Reshaping a minibinder interface against UDP-N-acetylmuramoyl-tripeptide--D-alanyl-D-alanine ligase

The starting design was an 88-residue minibinder modelled against part of UDP-N-acetylmuramoyl-tripeptide--D-alanyl-D-alanine ligase, a cell wall synthesis enzyme from Bacteroidota.

Target sequence: MQKLYSIFRKHPAISTDSRNISQGSIFFSLKGPSFNGNEFAESALEKGAAFAVIDQEEFKKDERFILVGDCLKTLQHLALHHRRTLKIPVLAITGSNGKTTTKELVKSVLAEKFRTLATKGNLNNHIGVPLTILSIGDDTEFAVIEMGANH

Starting binder: DEMEKEYKRLVKVAKKRIREYMKEQGLEDDDIELYQDFLNIIASVIRIVLEYEADEDKDKPKDYSGDFKLSKGGTIKAGIIPPGAFFN

A model of the two together, with the target as the first chain:
């Protein structure tokens, strides 16, 4: 984790979609029922990612590929490590109907006092929460995190 | 005092932001229940945040949170996550 976190500090942009790669980002090979992100790791590097995190060894081509046991768990652990280094306050919002609206209103009001980052849209699941945490940079003074019922 | 002045200032901002949101969403300007629900939540969150910021010993576990019921059903929970209690 320390080695990956030092890479993240130098390359703080995270990409999970090979069709939308930020230059110099770290690509994470996430998997779903109908896609395997490992298949797109090389394409992500070709499009400008600095590194690609993979969890299937057959896709490793060179040193830009970082082989891990589980890409999603690695993403979540990276976000946890980042949160532990952050000293800014984090407000969590959860619940049923109205939580995204509440988050937007809270962000709008807190922005009058703090440089405030909030969960984009409804990215409140086991992928979106880590991505939001990892987007917190040195210029953020307060973070507002929307969490779904399951975390 | 200074905290109460800041609270009142931010509540004024909240009232404006809630009305702007309702207008942008096409909701009735006089939907008093919806307005009051959001104002209650946001004002309480402002209080929580200001009390947390003024706390001189943030290392001690303190509950900076609130639970809110909406008039139309449903619940919202909001609270400060201490640095060591990630994703609780």
């Amino acid at each position: 984790m320390q080695k990956l976190y030092s890479i993240f500090r130098k390359h703080p942009a995270i990409s999970t979609d090979s069709r939308n790669i930020s230059q110099g980002s770290i690509f994470f090979s996430l998997k779903g029922p109908s896609f395997n992100g490992n298949e797109f790791a090389e394409s992500a590097l070709e499009k400008g990612a600095a590194f690609a995190v993979i969890d299937q060894e057959e896709f490793k081509k060179d040193e830009r590929f970082i082989l891990v046991g589980d890409c999603l768990k690695t993403l979540q652990h990276l976000a946890l490590h980042h949160r532990r280094t952050l000293k800014i306050p984090v407000l969590a919002i959860t619940g049923s109907n109205g939580k995204t609206t509440t988050k937007e209103l809270v962000k709008s009001v807190l922005a009058e006092k703090f440089r405030t980052l909030a969960t984009k849209g409804n990215l409140n699941n086991h992928i979106g929460v880590p991505l939001t945490i990892l987007s917190i940079g040195d210029d953020t003074e307060f973070a507002v995190i929307e969490m779904g019922a399951n975390h | 005092d200074e905290m109460e002045k800041e609270y009142k200032r931010l509540v004024k901002v909240a009232k404006k932001r809630i009305r702007e949101y309702m207008k942008e969403q096409g909701l009735e300007d006089d939907d008093i229940e919806l307005y009051q629900d959001f104002l209650n939540i946001i004002a309480s969150v402002i209080r929580i945040v200001l009390e947390y910021e003024a706390d001189e010993d943030k290392d001690k576990p303190k509950d900076y949170s609130g639970d809110f019921k909406l008039s139309k059903g449903g619940t919202i929970k909001a609270g400060i996550i201490p640095p060591g209690a990630f994703f609780n």

The binder's first two helices lay across target residues Thr101 to Phe114, with a hydrophobic middle flanked by salt bridges. Binder residues Thr75 to Gly79 formed a strand that paired with the target backbone from Ala92 to Ser96. Beyond it, a short third helix set binder Phe86 and Phe87 against a patch around target Ile133.

All structures and outcomes here were computational predictions, not laboratory measurements. Each design was built from and compared with the baseline, meaning the best design so far, and every replacement was in the binder.

1. Ile48Met/Ile80Leu was predicted to be harmless but no improvement, so the starting design remained the baseline. In the loop after the pairing strand, Leu80 kept the contact with target Leu91 and added target Phe142. Met48, in the second helix, only grazed target Leu91, where isoleucine had made no lasting contact.

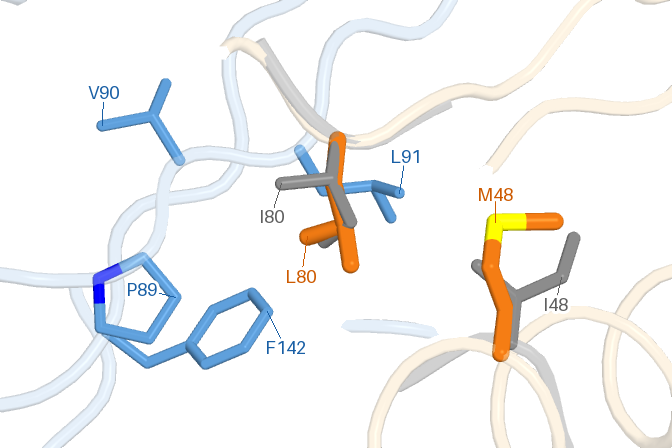
Ile80Leu and Ile48Met near target Leu91 and Phe142, with old side chains gray, new ones orange and target residues blue. Only one of the repeated predictions is pictured each time, with dashes for its possible hydrogen bonds; the text goes by what most predictions agree on, which may be fewer bonds.

2. Glu53Phe was expected to make little difference. This second-helix position gave up its salt bridge to target Lys113, stayed against target Phe114 and reached target Pro89. The added nonpolar packing may have offset the lost charge pair.

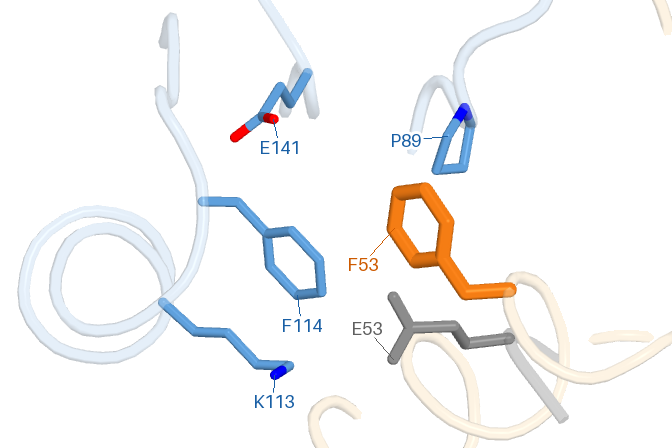
Glu53Phe beside target Pro89, Lys113 and Phe114.

3. Ile76Gly/Phe86Tyr was predicted to be harmful. In the pairing strand, Ile76 had rested on target Gly98 and Lys99, whereas glycine merely brushed target Thr94 and Gly95. Tyr86 kept target Leu80 but lost Ala79, Arg83 and Ile133. Glycine removes packing and tends to loosen strands, making it a plausible cause, though neither replacement was tested alone.

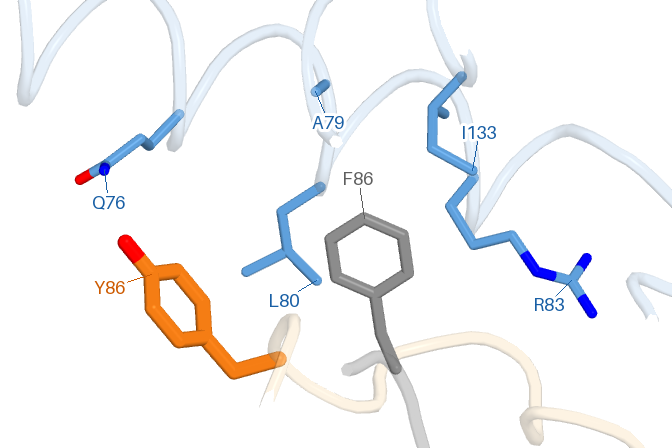
Phe86Tyr among target Ala79, Leu80, Arg83 and Ile133.

4. For Ile42Val, the prediction was neutral. The shorter side chain in the second helix still met target Leu105 but no longer reached Val106, while binder Val45 picked up target Leu91. This part of the hydrophobic face apparently tolerated a small trim.

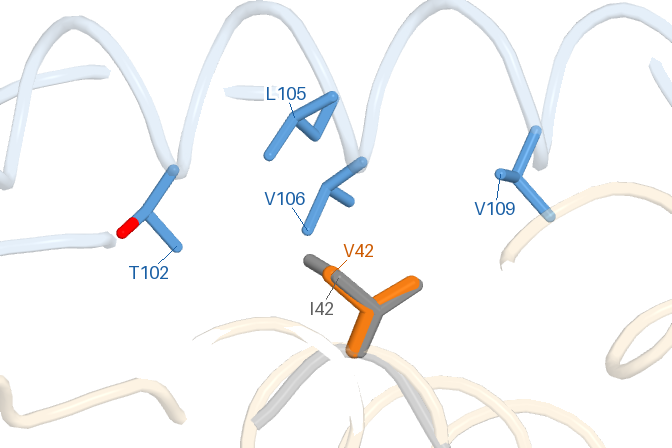
Ile42Val facing target Leu105 and Val106.

5. Pro82Val/Phe86His was predicted to be harmless. Loop position 82 skimmed target Arg83 with either side chain. His86 held none of phenylalanine's contacts, and binder Phe87 lost target Met147. The contacts did not explain why so much lost packing cost so little.

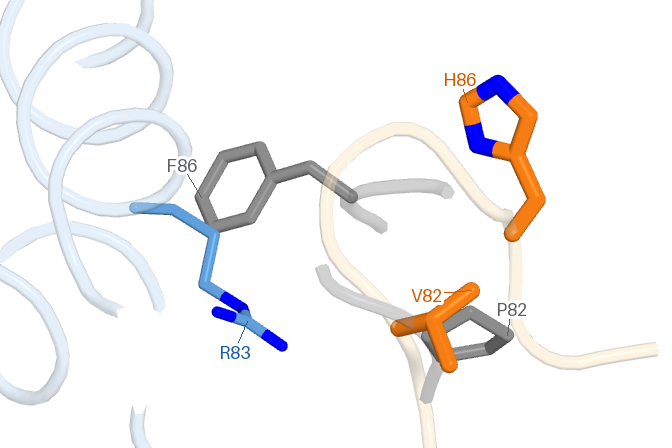
Phe86His and Pro82Val near target Arg83, with the old binder laid onto the new pose.

6. Leu50Pro was expected to hurt. Leucine had leaned on target Lys113, while proline made no stable contact, and binder Ile42 and Val49 lost target Val106 and Leu110, respectively. Proline cannot donate a backbone hydrogen bond, so it probably distorted the second helix as well.

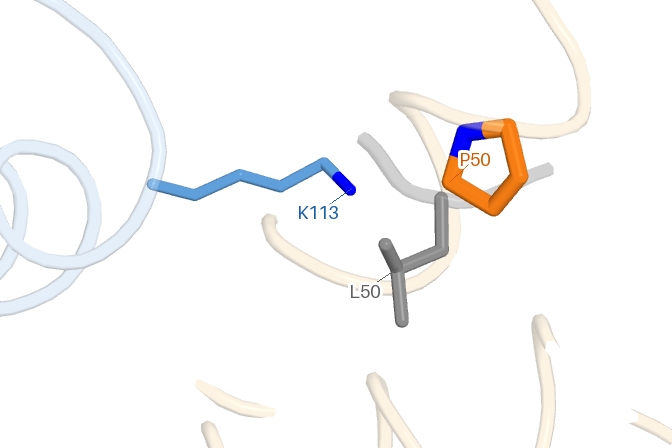
Leu50Pro next to target Lys113.

7. Tyr21Phe/Glu53Asp left the prediction essentially unchanged. Without the hydroxyl, position 21 in the first helix lost its hydrogen bond to target Thr101 but still lay against it. The shorter Asp53 kept target Phe114 and lost the salt bridge to target Lys113. Neither polar interaction appeared essential.

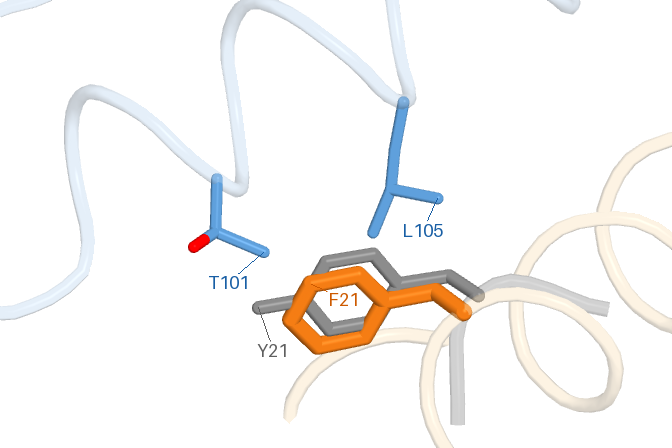
Tyr21Phe beside target Thr101 and Leu105.

8. Thr75Asp was expected neither to help nor to hurt. This strand residue kept its hydrogen bonds to target Ser96. Those bonds relied on backbone atoms, which likely explained why a charged side chain could stand in for threonine.

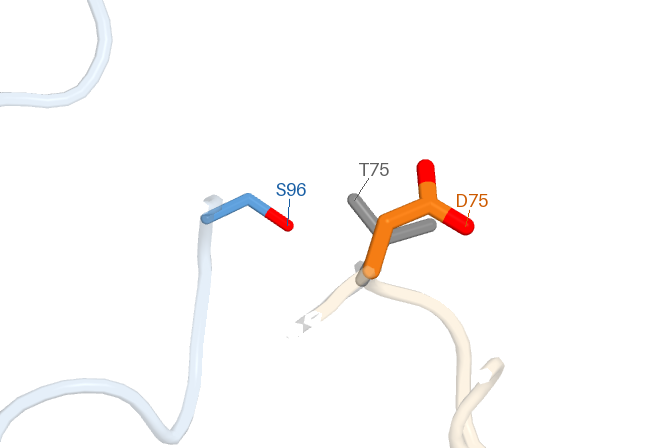
Thr75Asp next to target Ser96.

9. Leu70Asn/Ile80Trp was predicted to be harmful. In the binder's first strand, Asn70 turned a glancing contact with target Asn97 into a hydrogen bond to its backbone. Trp80 sat on target Pro89 instead of Leu91, and the first helix's contacts shifted. The large ring may have fitted poorly, although losing Leu70 could also have disturbed the binder's fold.

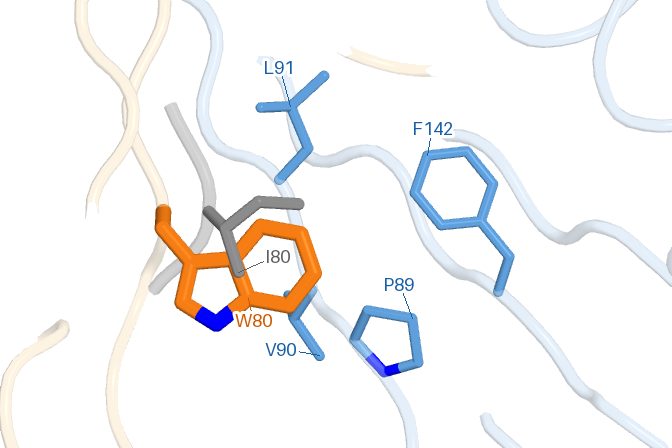
Ile80Trp near target Pro89, Leu91 and Phe142.

10. Pro83Ala came out as harmless in the prediction. Proline, at the start of the third helix, had only light contact with target Arg83 and Leu86, and alanine still brushed that arginine. There seemed to be little packing to lose.

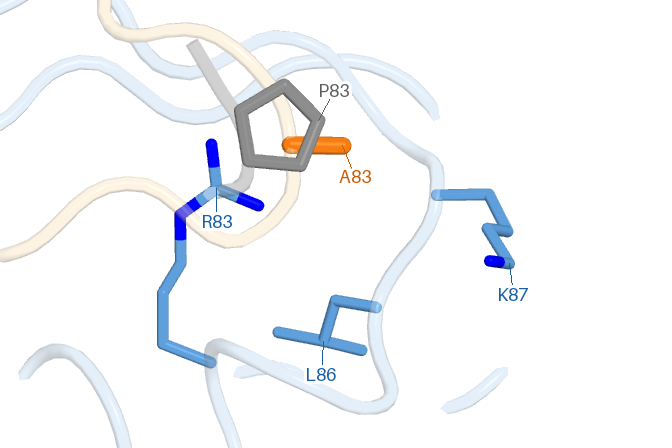
Pro83Ala near target Arg83, Leu86 and Lys87.

11. Together, Glu6Arg/Leu50Gly were expected to hurt. In the first helix, Arg6 still touched target Lys113, but put a like charge where there had been a salt bridge. Gly50 lost leucine's contact with the same lysine. Either could have been responsible, though both designs that placed a poor helix former at position 50 fared worse.

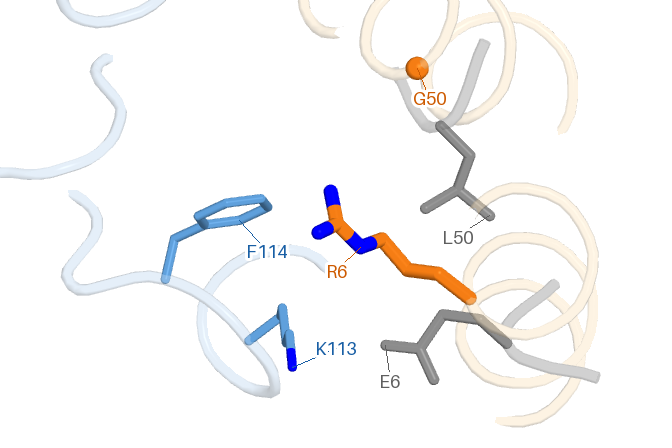
Glu6Arg and Leu50Gly around target Lys113 and Phe114.

12. Ala14Gln/Phe86Trp was predicted to be harmful. Trp86 retained phenylalanine's partners. Gln14 pressed on target Val109, which alanine had scarcely reached, and neighbouring binder Val13 lost target Val109 and Glu112. That suggested crowding beneath the first helix, but the pair did not separate this from an effect of the larger ring.

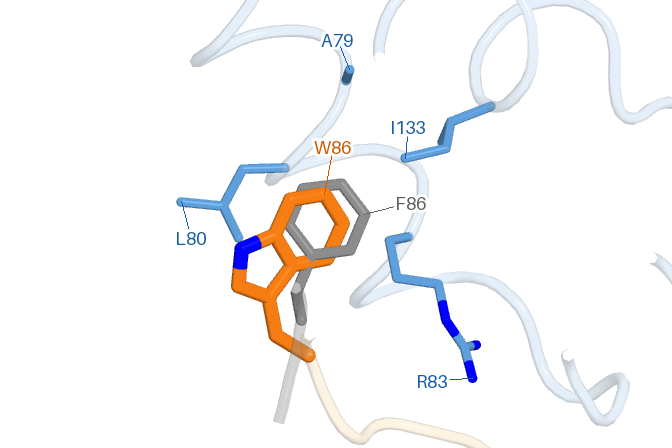
Phe86Trp among target Ala79, Leu80, Arg83 and Ile133.

13. Phe86Val alone was expected to have no real effect. Valine kept just a faint contact with target Leu80 and gave up the rest of the patch. As with histidine in design 5, the result implied that this baseline did not depend on a large hydrophobic residue there.

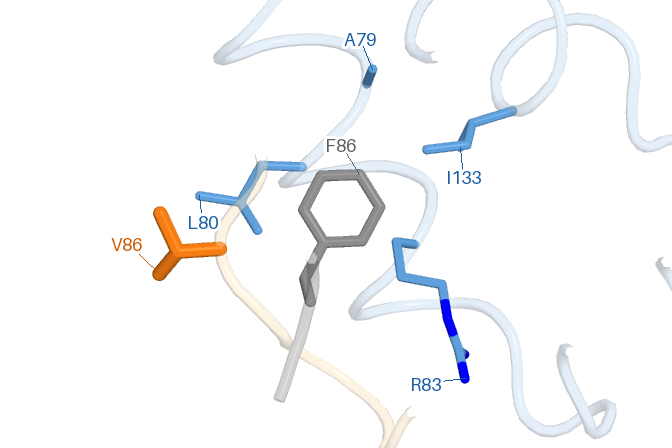
Phe86Val facing target Ala79, Leu80, Arg83 and Ile133.

14. Gly84Glu was predicted to be helpful, and this design became the baseline. Neither residue made a persistent target contact, so direct contacts did not explain the gain. Nearby, binder Pro83 settled onto target Arg83, and binder Phe87 took over target Leu80 from Phe86 while losing target Met147. Glutamate favors helices more than glycine does and may have steadied the short third helix.

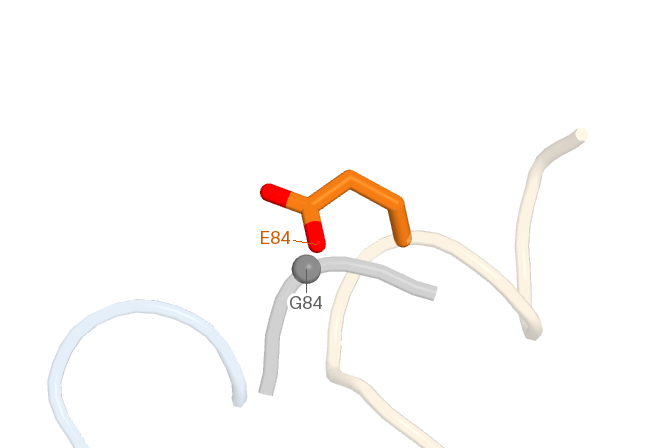
Gly84Glu, with no target residue close enough to be drawn.

15. Tyr21Gln/Gly79Ser, added on top of Glu84, was predicted to be neutral and was not kept. Gln21 stayed on target Leu105 but let go of target Thr101, which gained a hydrogen bond from binder Gln25, perhaps in compensation. Ser79 preserved the backbone pairing with target Ala92.

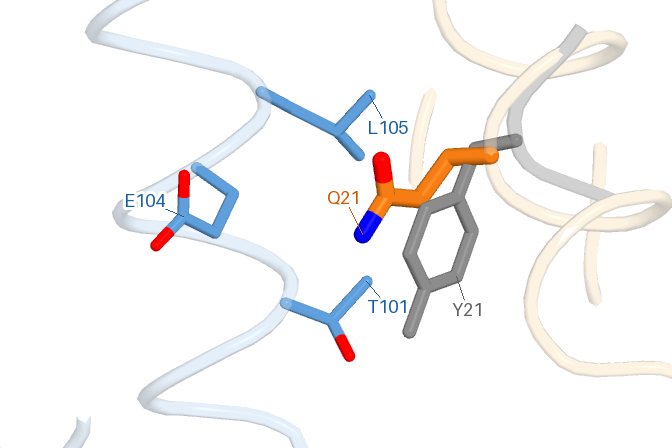
Tyr21Gln near target Thr101, Glu104 and Leu105.

16. Val49Ala/Lys69Thr was expected to help, and both replacements joined Glu84 in the baseline. In the second helix, Ala49 kept target Phe114 and Phe142 but lost Leu110, while position 69 in the first strand had no steady target contact before or after. Binder Arg17 gained a hydrogen bond to target Ser108 amid other first-helix shifts. A smaller residue may have let the helices reseat, or threonine may have stabilized its strand; neither was isolated.

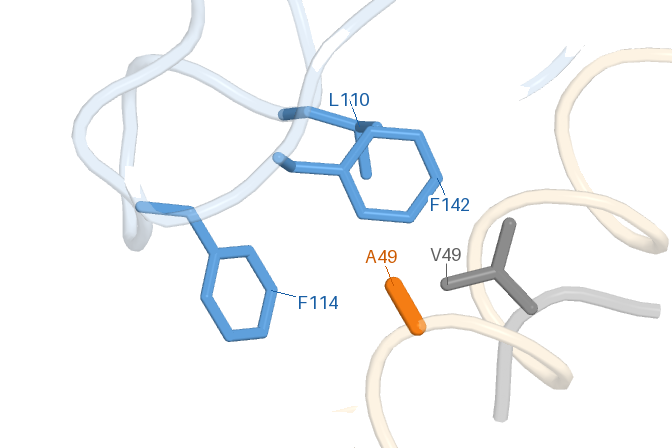
Val49Ala facing target Leu110, Phe114 and Phe142.

17. Against that baseline, Arg17Ala was predicted to be harmful. From the first helix, arginine had lain along target Ser108 and Val109, hydrogen bonded to the serine and formed a salt bridge with target Glu112. Alanine hardly reached that helix. The site seemed to suit a long side chain with a positive tip.

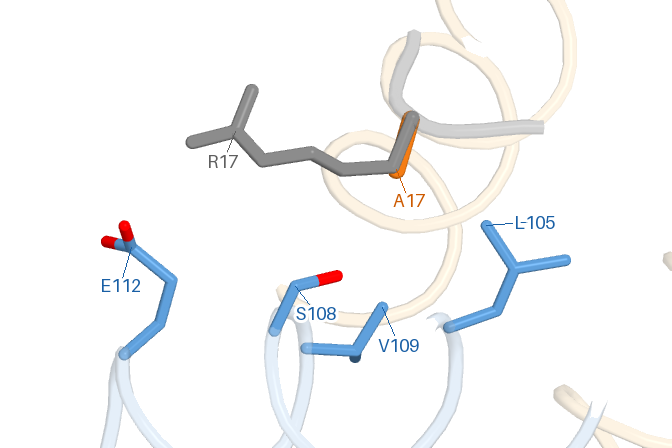
Arg17Ala opposite target Ser108, Val109 and Glu112.

18. Ile80Leu, this time alone, was expected to hurt. Leucine kept target Leu91 and added Pro89, but binder Ile41, Ala49 and Tyr52 lost contacts with target Thr102, Phe114 and Lys87, respectively. The same replacement had been tolerated alongside Met48 in design 1, so the cost of different branching probably depended on the surrounding sequence.

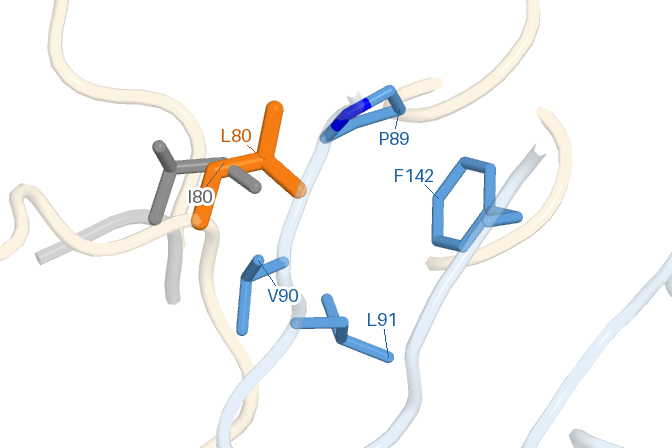
Ile80Leu near target Pro89, Leu91 and Phe142.

19. Val45Ile/Pro61Arg was predicted to be harmful. In the second helix, Val45 had nestled among target Leu91, Val106 and Leu110, whereas isoleucine kept only Val106. Loop position 61 had no lasting target contact either way. The extra bulk may have fitted badly, though removing proline could also have loosened the loop.

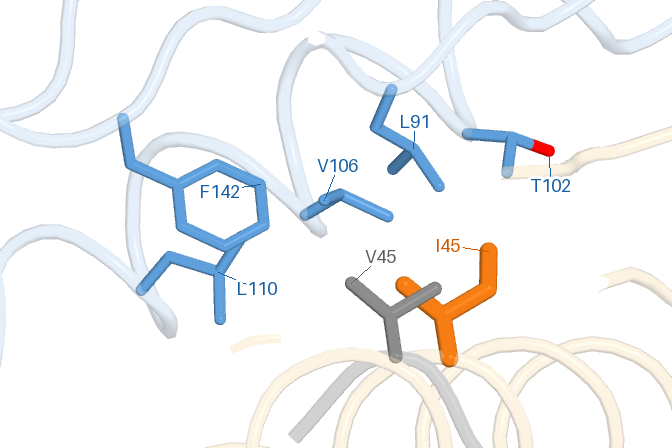
Val45Ile among target Leu91, Val106 and Leu110.

The best design overall was design 16, carrying Val49Ala/Lys69Thr/Gly84Glu. It was predicted to improve on the start, and its interface was modelled with confidence. In that model, binder Glu84 formed a salt bridge with target Arg84, a contact not seen when the glutamate was first introduced.

Final binder: DEMEKEYKRLVKVAKKRIREYMKEQGLEDDDIELYQDFLNIIASVIRIALEYEADEDKDKPKDYSGDFTLSKGGTIKAGIIPPEAFFN

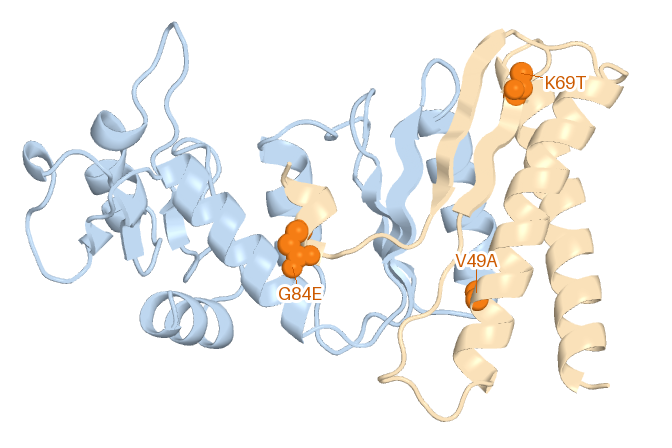
The final complex, with the target pale blue, the binder pale orange and side chains that differ from the start as orange spheres.

Taken together, the predictions favored a hydrophobic helical face over target Leu105, Val106, Val109 and Phe114, supplied by binder Phe38, Ile42, Val45, Ile46, Ala49 and Leu50. They also retained a strand paired with target Ala92 to Ser96, which accepted new side chains at binder positions 75 and 79. The clearest individual preferences in the binder were for long, positive Arg17 opposite target Ser108 and Glu112, branched Ile80 against target Leu91 in the final background, and glutamate over glycine at 84. Binder positions 21 and 53 were permissive. So was 86 early on, although it was not retested after it shifted into the patch around target Val129 and Ile145.

The predictions argued against cutting binder Arg17 back to alanine or putting proline at 50. With less certainty, because the evidence came from paired replacements, they also disfavored glycine at binder positions 50 and 76, a positive charge at 6 facing target Lys113, and extra bulk at 14, 45 or 80.